# A nanobody on RimI: reading a mixed surface through its variants

The site poses a mixed chemical problem. Aromatic and greasy side chains lie close to acids on one side and to bases on another, so a binder must bury nonpolar surface while matching charges of both signs. The target is RimI, the ribosomal protein S18 acetylase, from Arthrobacter; the binder is a nanobody.

No measured affinities stand behind what follows: structures and outcomes alike are computed predictions.

Target sequence: MTFTLRTATPEDAETLPRLHLAAWKESYGHLLPKEFFETREATMDESVERHRKALAGAYQPVLAHDNAGELVGMAFAAPSRDDDAPCSLELQMIYALRRVHGTGVGQALLDAVIGKDEAYLWVLEDNPRAQAFYRRNGFVPDGRRELLPPEWEELPEIRMVRPAVGG

Starting nanobody: QVQLQESGGGLVQPGGSLRLSCTASESSSRILSMGWYRQISGKERELVARIETGSDDTDYSDSVKGRFTITRDNTKNTVYLQMNSLKRGDTAVYYCNAWRIRSIGIYDIWGQGTQVTVSS

A model of the two together, with the target as the first chain:
Amino acid sequence: MTFTLRTATPEDAETLPRLHLAAWKESYGHLLPKEFFETREATMDESVERHRKALAGAYQPVLAHDNAGELVGMAFAAPSRDDDAPCSLELQMIYALRRVHGTGVGQALLDAVIGKDEAYLWVLEDNPRAQAFYRRNGFVPDGRRELLPPEWEELPEIRMVRPAVGG
Amino acid sequence: QVQLQESGGGLVQPGGSLRLSCTASESSSRILSMGWYRQISGKERELVARIETGSDDTDYSDSVKGRFTITRDNTKNTVYLQMNSLKRGDTAVYYCNAWRIRSIGIYDIWGQGTQVTVSS
């Protein structure tokens, strides 16, 4: 499969939150109530505006598009200033639609946002596919665990950390 | 888990000033933007002012431009709203808001609200 990567702009505010909702349905549909998804569909205009503003600022994820020009994945990393952060770079998000799993899109997105750097991330405890991808990329759990907010059913996340590659 | 703590509301005469503050309980690396919304009695919540945590770019509603100023203290995960030349129409509950990013995407966090009353 062929895909292209580029940095998002505010013009991507219409498609990016729709990608998120689609990816959440695929990955988390069995973990979250139907009402969660219905609410976010009903308030999509608010999400689009939030994304447009964020994309005009520091939030500039890398996007993956397929040959037809459809958005199929994204990733975002940023410096962390958390006192308890295990390192300075956090992979904050990475998503790809199921139809592009196993095509190299996820790997290309990861490499584009963290390169060979030491990094950490949070991942749902009940997401074995994502965890397997991270383990293949050198991430291991570091023992930290936190709950998501009540709006996300307090689903647990674990933290995973990797050293710089080649170091 | 992330909480926003507002303070600084109260009763003030028309033409007076108040300064609101809002502190996030978590590092600003996960907070993309912070701002203030207000709910005037009988109306929907509306934007007042917003500041981006990376660039410090600001955005104001037309009704407050020139009177209100939002600023950020990078070291304390805190934003301030200086409200000058207050009018009776500014009476509302003011809510701190943050756009937070985590593995699950960008979402809103809201404070409990603080009452500002402009009356004489």
């Amino acid at each position: 499969m062929t895909f292209t990567l580029r940095t998002a702009t505010p013009e991507d505010a219409e498609t990016l939150p729709r990608l998120h909702l689609a990816a959440w349905k695929e990955s988390y549909g069995h973990l979250l109530p139907k009402e969660f998804f219905e609410t976010r569909e009903a308030t999509m205009d608010e999400s689009v505006e939030r994304h447009r503003k964020a994309l005009a600022g520091a939030y500039q994820p890398v996007l993956a598009h397929d040959n037809a020009g459809e958005l199929v994945g994204m990733a975002f990393a940023a410096p962390s200033r958390d006192d308890d952060a295990p390192c300075s770079l956090e992979l904050q998000m990475i998503y790809a639609l199921r139809r592009v799993h196993g095509t190299g899109v996820g790997q290309a997105l990861l490499d584009a946002v963290i390169g060979k750097d030491e990094a950490y991330l949070w991942v749902l405890e009940d997401n074995p596919r994502a965890q397997a991808f991270y383990r293949r990329n050198g991430f291991v759990p570091d023992g930290r665990r936190e709950l998501l907010p009540p709006e996300w059913e307090e689903l647990p996340e674990i933290r995973m950390v990797r050293p710089a590659v080649g170091g | 888990q992330v909480q926003l703590q507002e303070s600084g509301g109260g009763l003030v005469q028309p033409g007076g000033s108040l300064r609101l503050s809002c502190t996030a309980s978590e590092s600003s690396s996960r907070i993309l933007s912070m701002g203030w919304y207000r709910q005037i009695s009988g109306k929907e919540r509306e934007l007042v002012a917003r500041i981006e945590t990376g660039s410090d770019d600001t955005d104001y509603s037309d009704s407050v431009k020139g009177r209100f100023t939002i600023t950020r203290d990078n070291t304390k995960n805190t934003v301030y709203l200086q409200m000058n030349s207050l009018k009776r129409g500014d009476t509302a509950v003011y809510y701190c808001n943050a756009w937070r990013i985590r593995s699950i995407g960008i979402y809103d966090i809201w404070g409990q609200g603080t009452q500002v009353t402009v009356s004489s």

Numbering runs sequentially along each chain as shown. In the starting model, the nanobody's CDR3 does most of the work. Its Ile101 packs on the target's Tyr59, Phe76, Gln92 and Met93, while Ile104 meets Leu148 and Trp152. Charges frame this core: binder Arg30 and Arg102 face target acids, and binder Asp108 pairs with target Arg50. This design is the first template.

## The CDR1 edge and the CDR3 tip

What does S27Y/G105A do to the predicted interaction with the target? It loosens it greatly. In the template, Ser27 in CDR1 hydrogen-bonds to target Asp82, and Gly105 in CDR3 makes only slight contact with Met93. The variant has no reliable modelled placement, so its new contacts cannot be read. Tyrosine's bulk may fit poorly beside Asp82, but the two replacements are not separated. The template stays.

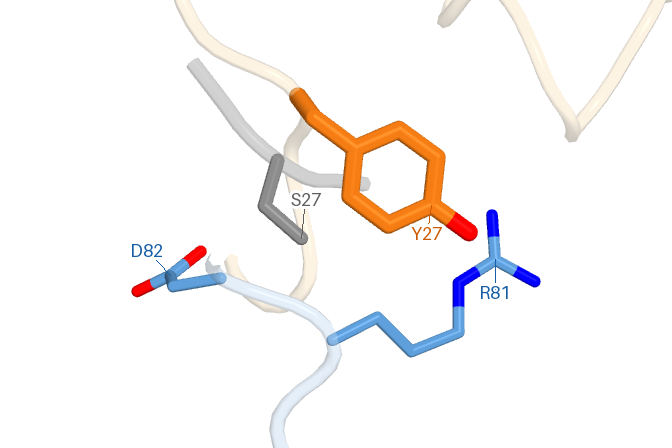
S27Y near target Arg81 and Asp82, with the old side chain in gray, the new one in orange and the target's residues in blue. Only one of the repeated predictions is pictured each time, with dashes for its possible hydrogen bonds; the description keeps to bonds found in a majority of the models.

How would predicted binding shift if the nanobody took on S27T/I101M/S103A/I104V? It would likely weaken by a large margin. Ser103 hydrogen-bonds to target Glu157 in the template, besides backbone bonds to Gln92 and Tyr95. Alanine cannot make that side-chain bond, one plausible reason for the loss. The model gives no dependable view of the new interface, and the blame cannot be divided among four replacements. The template is unchanged.

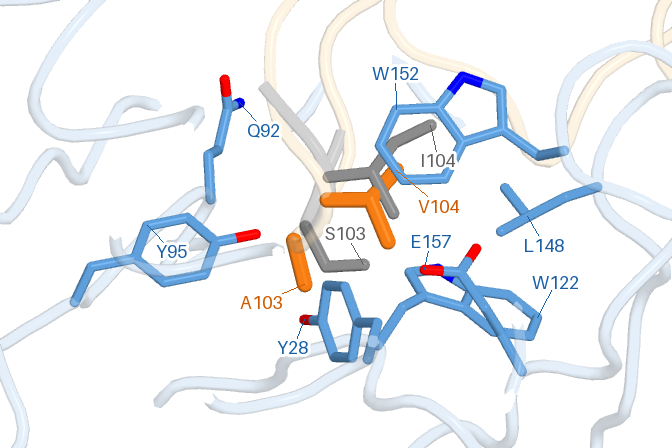
I104V and S103A, with target Gln92, Trp122, Leu148, Trp152 and Glu157 among the residues drawn.

Is it correct to say that the E52A/G54A/S103N/I104R variant outperforms the template in predicted binding? Incorrect; it is expected to underperform plainly. Glu52 and Gly54, both in CDR2, have no steady target contact to lose. Ile104, by contrast, packs on Leu148 and Trp152, where arginine would bring charge to a largely nonpolar patch. That is a likely contributor, though the variant's own pose is too uncertain to confirm it. The template carries on.

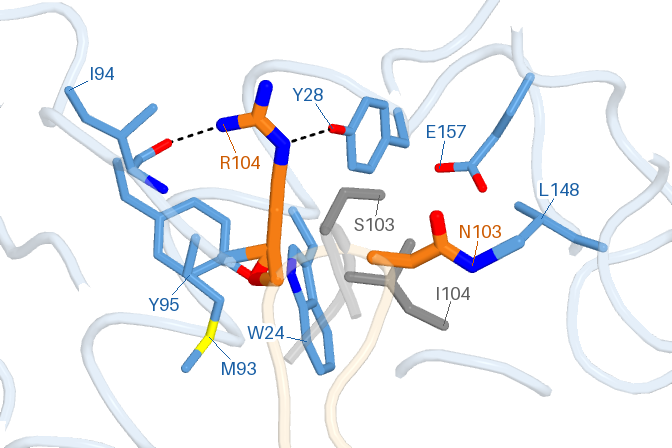
I104R and S103N, with target Trp24, Tyr28, Tyr95, Leu148 and Glu157 among the residues drawn.

## The charged flanks of CDR3

What does W99E/R102H do to the modelled interaction? It loosens it severely. Trp99 packs on target Arg50 and Lys53; Arg102 forms salt bridges with Glu146 and Glu157 and packs on Trp122. Histidine is smaller than arginine and usually carries less positive charge, so it may answer those acids less well. No trustworthy arrangement emerges for the variant, and either replacement could matter. The template remains.

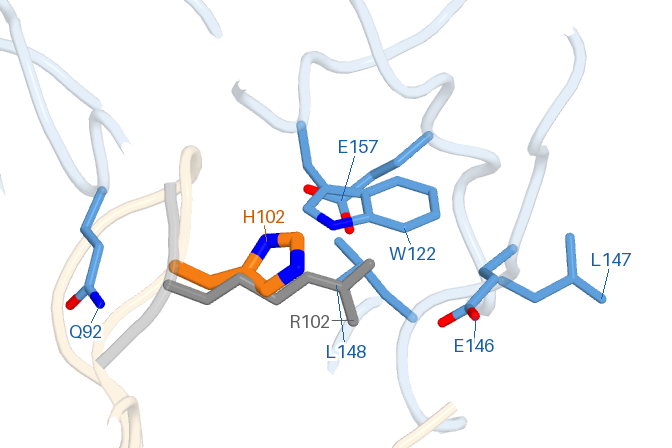
R102H near target Trp122, Glu146, Leu148 and Glu157.

How would predicted binding change with R30E/I101L/I104F/G105D? It would probably weaken, plainly but not drastically. Here the new contacts are visible. Phe104 packs on Trp24, Leu148 and Trp152, and Leu101 keeps Tyr59, Phe76 and Met93. But Arg30's salt bridges with target Asp82 and Glu90 vanish, and Glu30 packs on Arg81 instead. Placing a negative charge near those acids is a likely cost, although the four replacements came together. Elsewhere, Arg102 loses Trp122 and Ser103 loses its backbone bond to Gln92. The template stands.

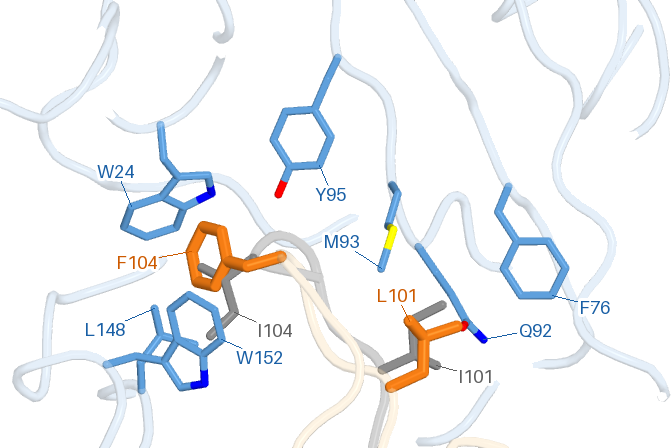
I104F and I101L against target Trp24, Phe76, Met93, Leu148 and Trp152, among others.

## The far end of CDR3

Is it correct that the I106V/Y107K variant outperforms the template in predicted binding? Incorrect; it falls far behind. Ile106 packs on target Arg50, His51 and Tyr59, and Tyr107 on Pro149. Valine offers less nonpolar surface than isoleucine, which may cost contact here. The variant's placement is unresolved, so the effect of lysine at 107 cannot be told apart. The template is kept.

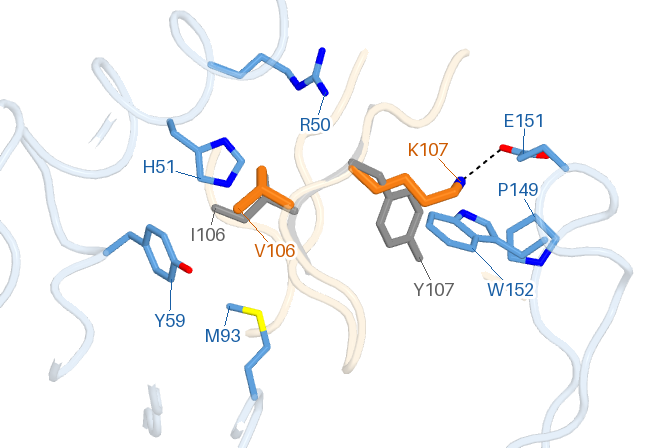
I106V and Y107K beside target Arg50, His51, Tyr59, Pro149 and Trp152, among others.

What does D59I/I104G do to the predicted interaction? It loosens it greatly. Asp59, in CDR2, only grazes target Lys53, whereas Ile104 packs on Leu148 and Trp152. Glycine has no side chain to fill that contact, a reasonable explanation for at least part of the loss. The model commits to no clear pose, and D59I may also contribute. The template does not change.

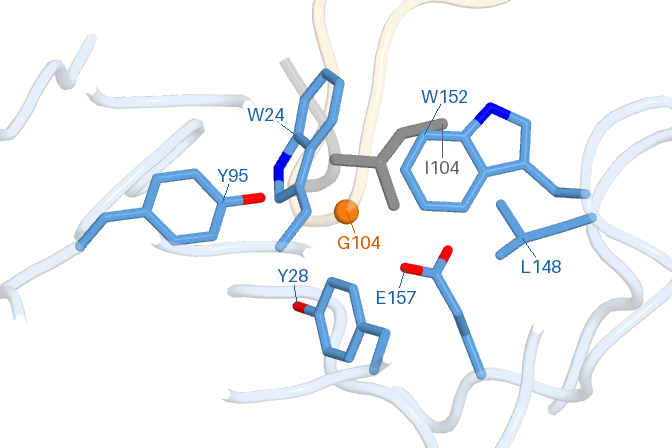
I104G near target Trp24, Tyr28, Leu148 and Trp152, among others.

How would predicted binding shift with I104P/Y107I? It would probably strengthen by a large margin. Pro104 keeps Leu148 and Trp152, adds packing on Tyr28 and Leu124, and makes backbone hydrogen bonds to Trp24 and Tyr95. Ile107 keeps Pro149 and reaches Trp152. The wider nonpolar contact probably helps, but the pair cannot be split. There are costs too: Ser29 loses its bond to the backbone of Arg81. Both replacements carry forward in the new template.

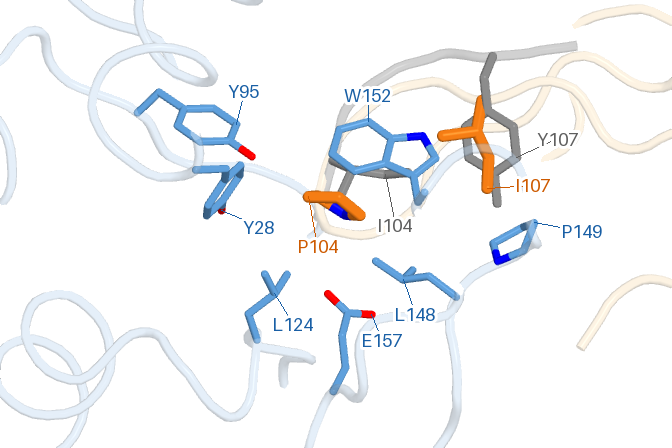
I104P and Y107I against target Tyr28, Tyr95, Leu148, Pro149 and Trp152, among others.

## Acid and base partners around the core

Is it correct that the S28Y/R102H variant outperforms the new template in predicted binding? Incorrect; it underperforms heavily. His102 still packs on Leu148 and Glu157, adds Trp122, and hydrogen-bonds to Glu157, but the salt bridges with Glu146 and Glu157 are gone. Losing that charge pairing is a likely cost. Tyr28 finds no steady partner, so its share of the damage is unclear. The template stays.

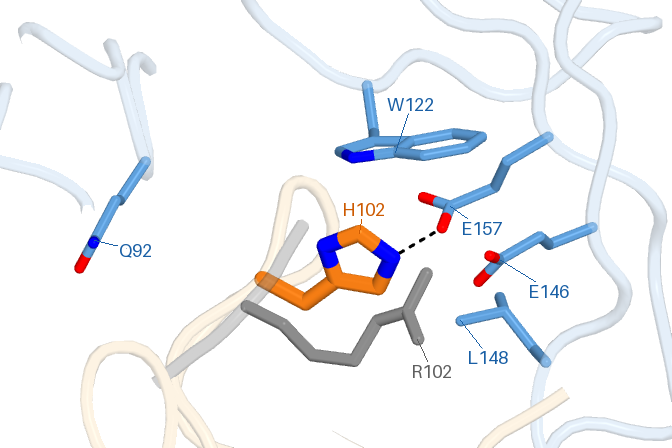
R102H near target Gln92, Trp122, Glu146, Leu148 and Glu157.

What does G105S/D108Y do to the modelled interaction? It loosens it greatly. Gly105 sits lightly against target Trp24, Met93 and Tyr95; Asp108 forms a salt bridge with Arg50. Tyrosine lacks the negative charge needed for that pairing, which may explain part of the decline. The variant's contacts are not defined well enough to weigh the serine. The template holds its place.

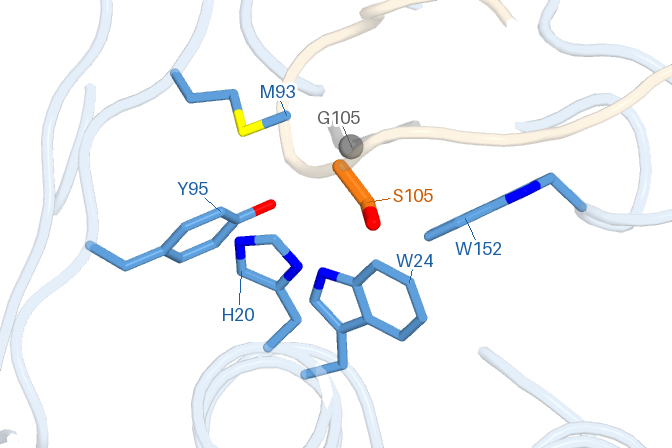
G105S near target His20, Trp24, Met93, Tyr95 and Trp152.

How would predicted binding shift with R30S/I101V? It would probably strengthen, by a plain margin. Val101 keeps isoleucine's packing on Tyr59, Phe76 and Gln92. Ser30, however, gives up the salt bridges with Asp82 and Glu90 and packs only on Arg81. These contacts do not explain the gain, and neither replacement can claim it alone. Ser30 and Val101 enter the template.

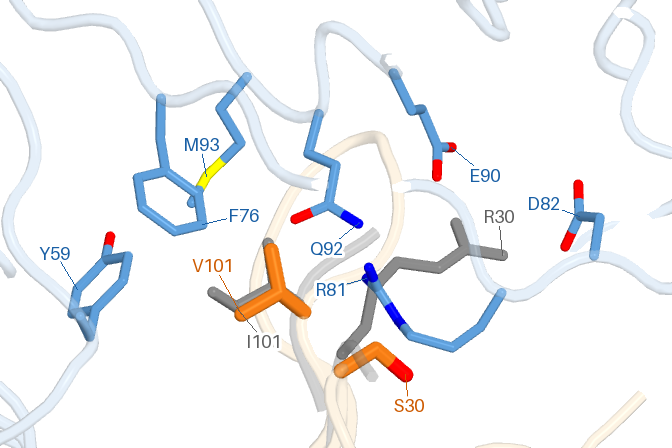
I101V and R30S, with target Tyr59, Phe76, Asp82, Glu90 and Gln92 among the residues drawn.

Is it correct that the W99M/D108Y variant outperforms this template in predicted binding? Incorrect; it is plainly weaker. Met99 still packs on target Arg50 but loses His51. Tyr108 gives up the salt bridge with Arg50 for slight contacts with Ser47, Arg50 and Glu151. The missing opposite charge is a probable factor, though the loss of tryptophan's broad ring may matter too. The template continues unchanged.

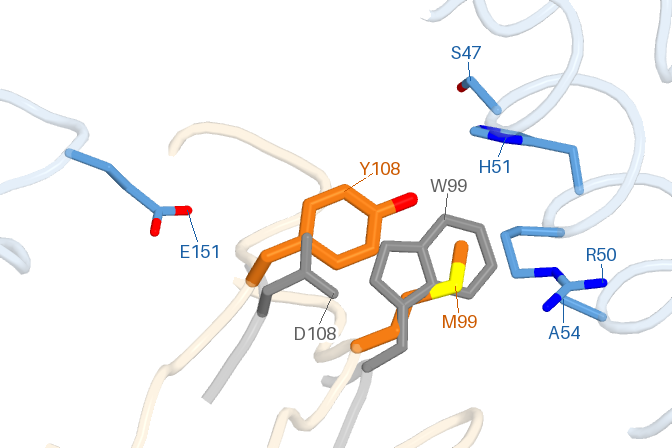
W99M and D108Y near target Ser47, Arg50, His51, Ala54 and Glu151.

## The core of the loop and its CDR1 support

What does S30N/R100Y/S103L/G105A do to the predicted interaction? It loosens it drastically. Ser103 hydrogen-bonds to Glu157 and to the backbone of Trp122 in the template. Leucine's nonpolar side chain cannot make those bonds, which is one likely cost. Ser30 packs on Arg81, while Arg100 and Gly105 make only light contacts. With the new pose unclear, the individual effects remain tangled. The template stays.

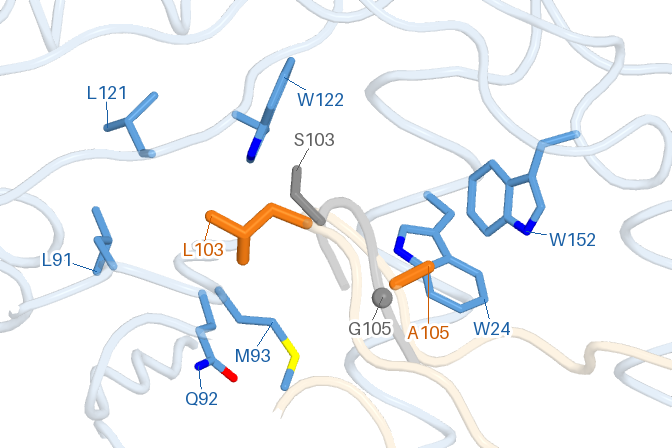
S103L and G105A, with target Trp24, Gln92, Met93, Trp122 and Trp152 among the residues drawn.

How would predicted binding shift with S27G/L32A? It would likely weaken by a large margin. Leu32, in CDR1, packs on target Ala54 and Tyr59; Ala32 keeps only Ala54. The smaller side chain probably leaves less nonpolar contact. Gly27 merely grazes Arg81, which Ser27 had packed against, so it may share the cost. New hydrogen bonds from Ser28 and Ser29 do not rescue the prediction. The template is retained.

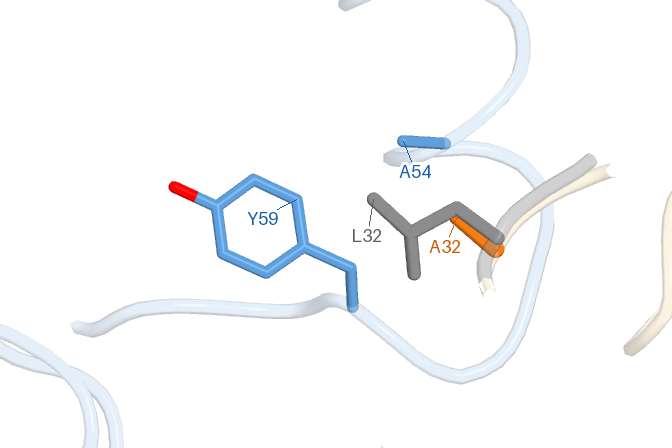
L32A near target Ala54 and Tyr59.

Is it correct that the S30K/R100A/V101I/I106F variant outperforms the template in predicted binding? Correct; it is plainly stronger. Lys30 forms salt bridges with Asp82 and Glu90. Ile101 regains Met93, and Phe106 adds His20 and Trp24 to its packing on His51, Tyr59 and Met93. Ala100 has no steady contact, replacing only a slight one. Phenylalanine's larger aromatic surface may contribute, but the four gains and losses are not isolated. All four replacements enter the template.

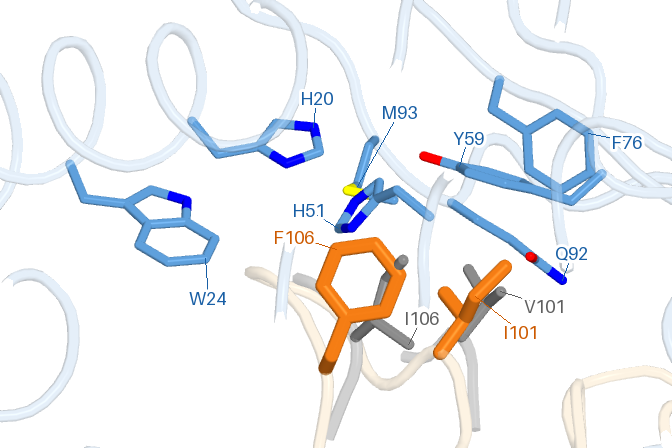
I106F and V101I against target His20, Trp24, His51, Tyr59 and Met93, among others.

## The CDR2 side and the outer rim

What does L32F/R50Y do to the modelled interaction? It loosens it plainly. Phe32 gains packing on Ala54, Ala58 and Phe76 while keeping Tyr59. Tyr50 packs on target Lys53, and binder Arg50 no longer sits near target Arg50. Yet Ile101 loses Tyr59 and Arg102 loses its bond to the backbone of Leu147. The bulkier phenylalanine may disturb its neighbors, though the contacts do not settle it. The template stays.

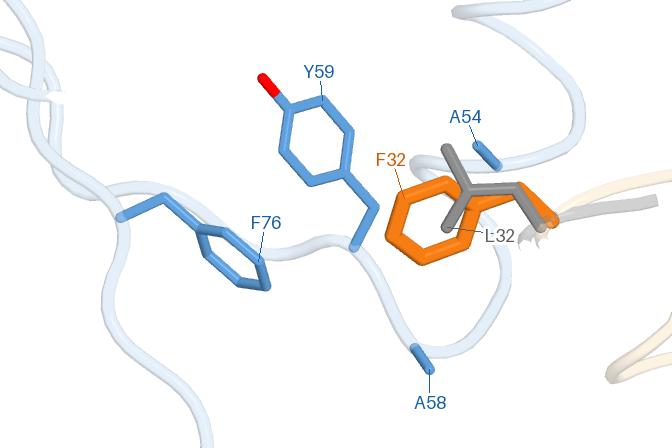
L32F near target Ala54, Ala58, Tyr59 and Phe76.

How would predicted binding shift with S28G/E52D/I107V/D108G? It would likely weaken, by a plain margin. Gly108 keeps a backbone bond to Glu151 but loses the salt bridge with target Arg50, a probable cost because the opposite charge is gone. Val107 keeps Pro149 and drops Glu151; Asp52 still packs on Lys53. Gly28 loses its backbone bond to Arg81, and Lys30 loses its salt bridge with Asp82. The four effects stay mixed, and the template is unchanged.

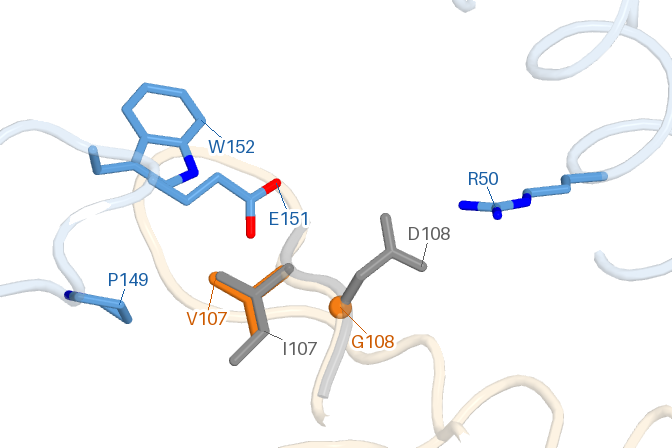
I107V and D108G near target Arg50, Pro149, Glu151 and Trp152.

Is it correct that the T53S/D57S variant outperforms the template in predicted binding? Incorrect; performance is expected to be on par. Neither CDR2 position has a steady target contact before or after the change, which fits the flat result. Asp59 gains a salt bridge with target Lys53, but without a notable predicted benefit. The template therefore remains as it was.

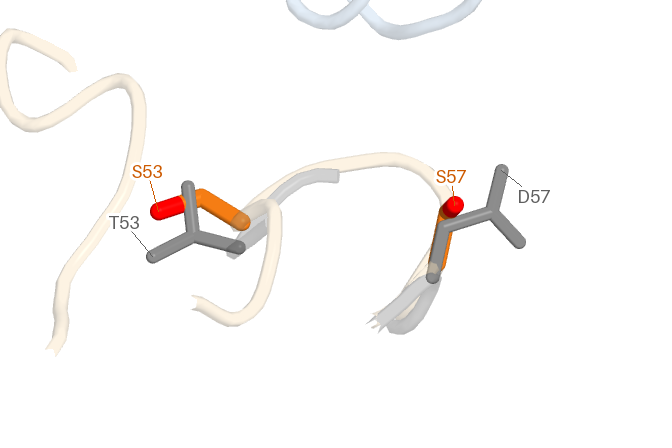
T53S and D57S, where no target residue lies close enough to be drawn.

## What this target wants from a binder

The best design overall is the S30K/R100A/V101I/I106F variant, built on the earlier I104P/Y107I and R30S/I101V changes. Its predicted binding is far stronger than the starting nanobody's.

Final nanobody: QVQLQESGGGLVQPGGSLRLSCTASESSSKILSMGWYRQISGKERELVARIETGSDDTDYSDSVKGRFTITRDNTKNTVYLQMNSLKRGDTAVYYCNAWAIRSPGFIDIWGQGTQVTVSS

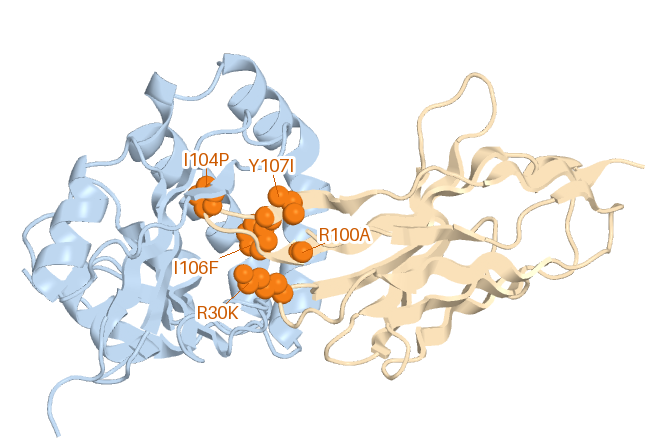
The whole final complex, with the target in pale blue, the binder in pale orange and the side chains that differ from the start as orange spheres.

The predictions favor a nonpolar CDR3 core. Position 101 suits isoleucine or valine against Tyr59, Phe76 and Gln92. Position 104 favors proline beside Leu148 and Trp152, although its gain arrived with Ile107; valine, arginine, phenylalanine and glycine all appear in weaker variants. Phenylalanine at 106 and isoleucine at 107 belong to the best design, but neither was tested alone.

Around that core, charge should match. Arg102 faces Glu146, and both variants with histidine there fare far worse. Asp108 answers target Arg50; tyrosine and glycine lose that pairing in weaker combinations. Lysine at 30 can pair with Asp82 and Glu90, yet serine also appears in an improved variant, so a positive charge there looks useful rather than essential. Glutamate at 30 is a poor bet.

Keep Ser103 for its hydrogen bonds, Trp99 for its packing on Arg50 and His51, and Leu32 for Tyr59. Gly105 is also best left alone, since every variant that changes it is weaker, though always alongside other replacements. Positions 53 and 57 appear tolerant of serine. Above all, avoid trading a matched charge or a snug nonpolar contact for new contacts elsewhere: the predictions often show such gains failing to compensate.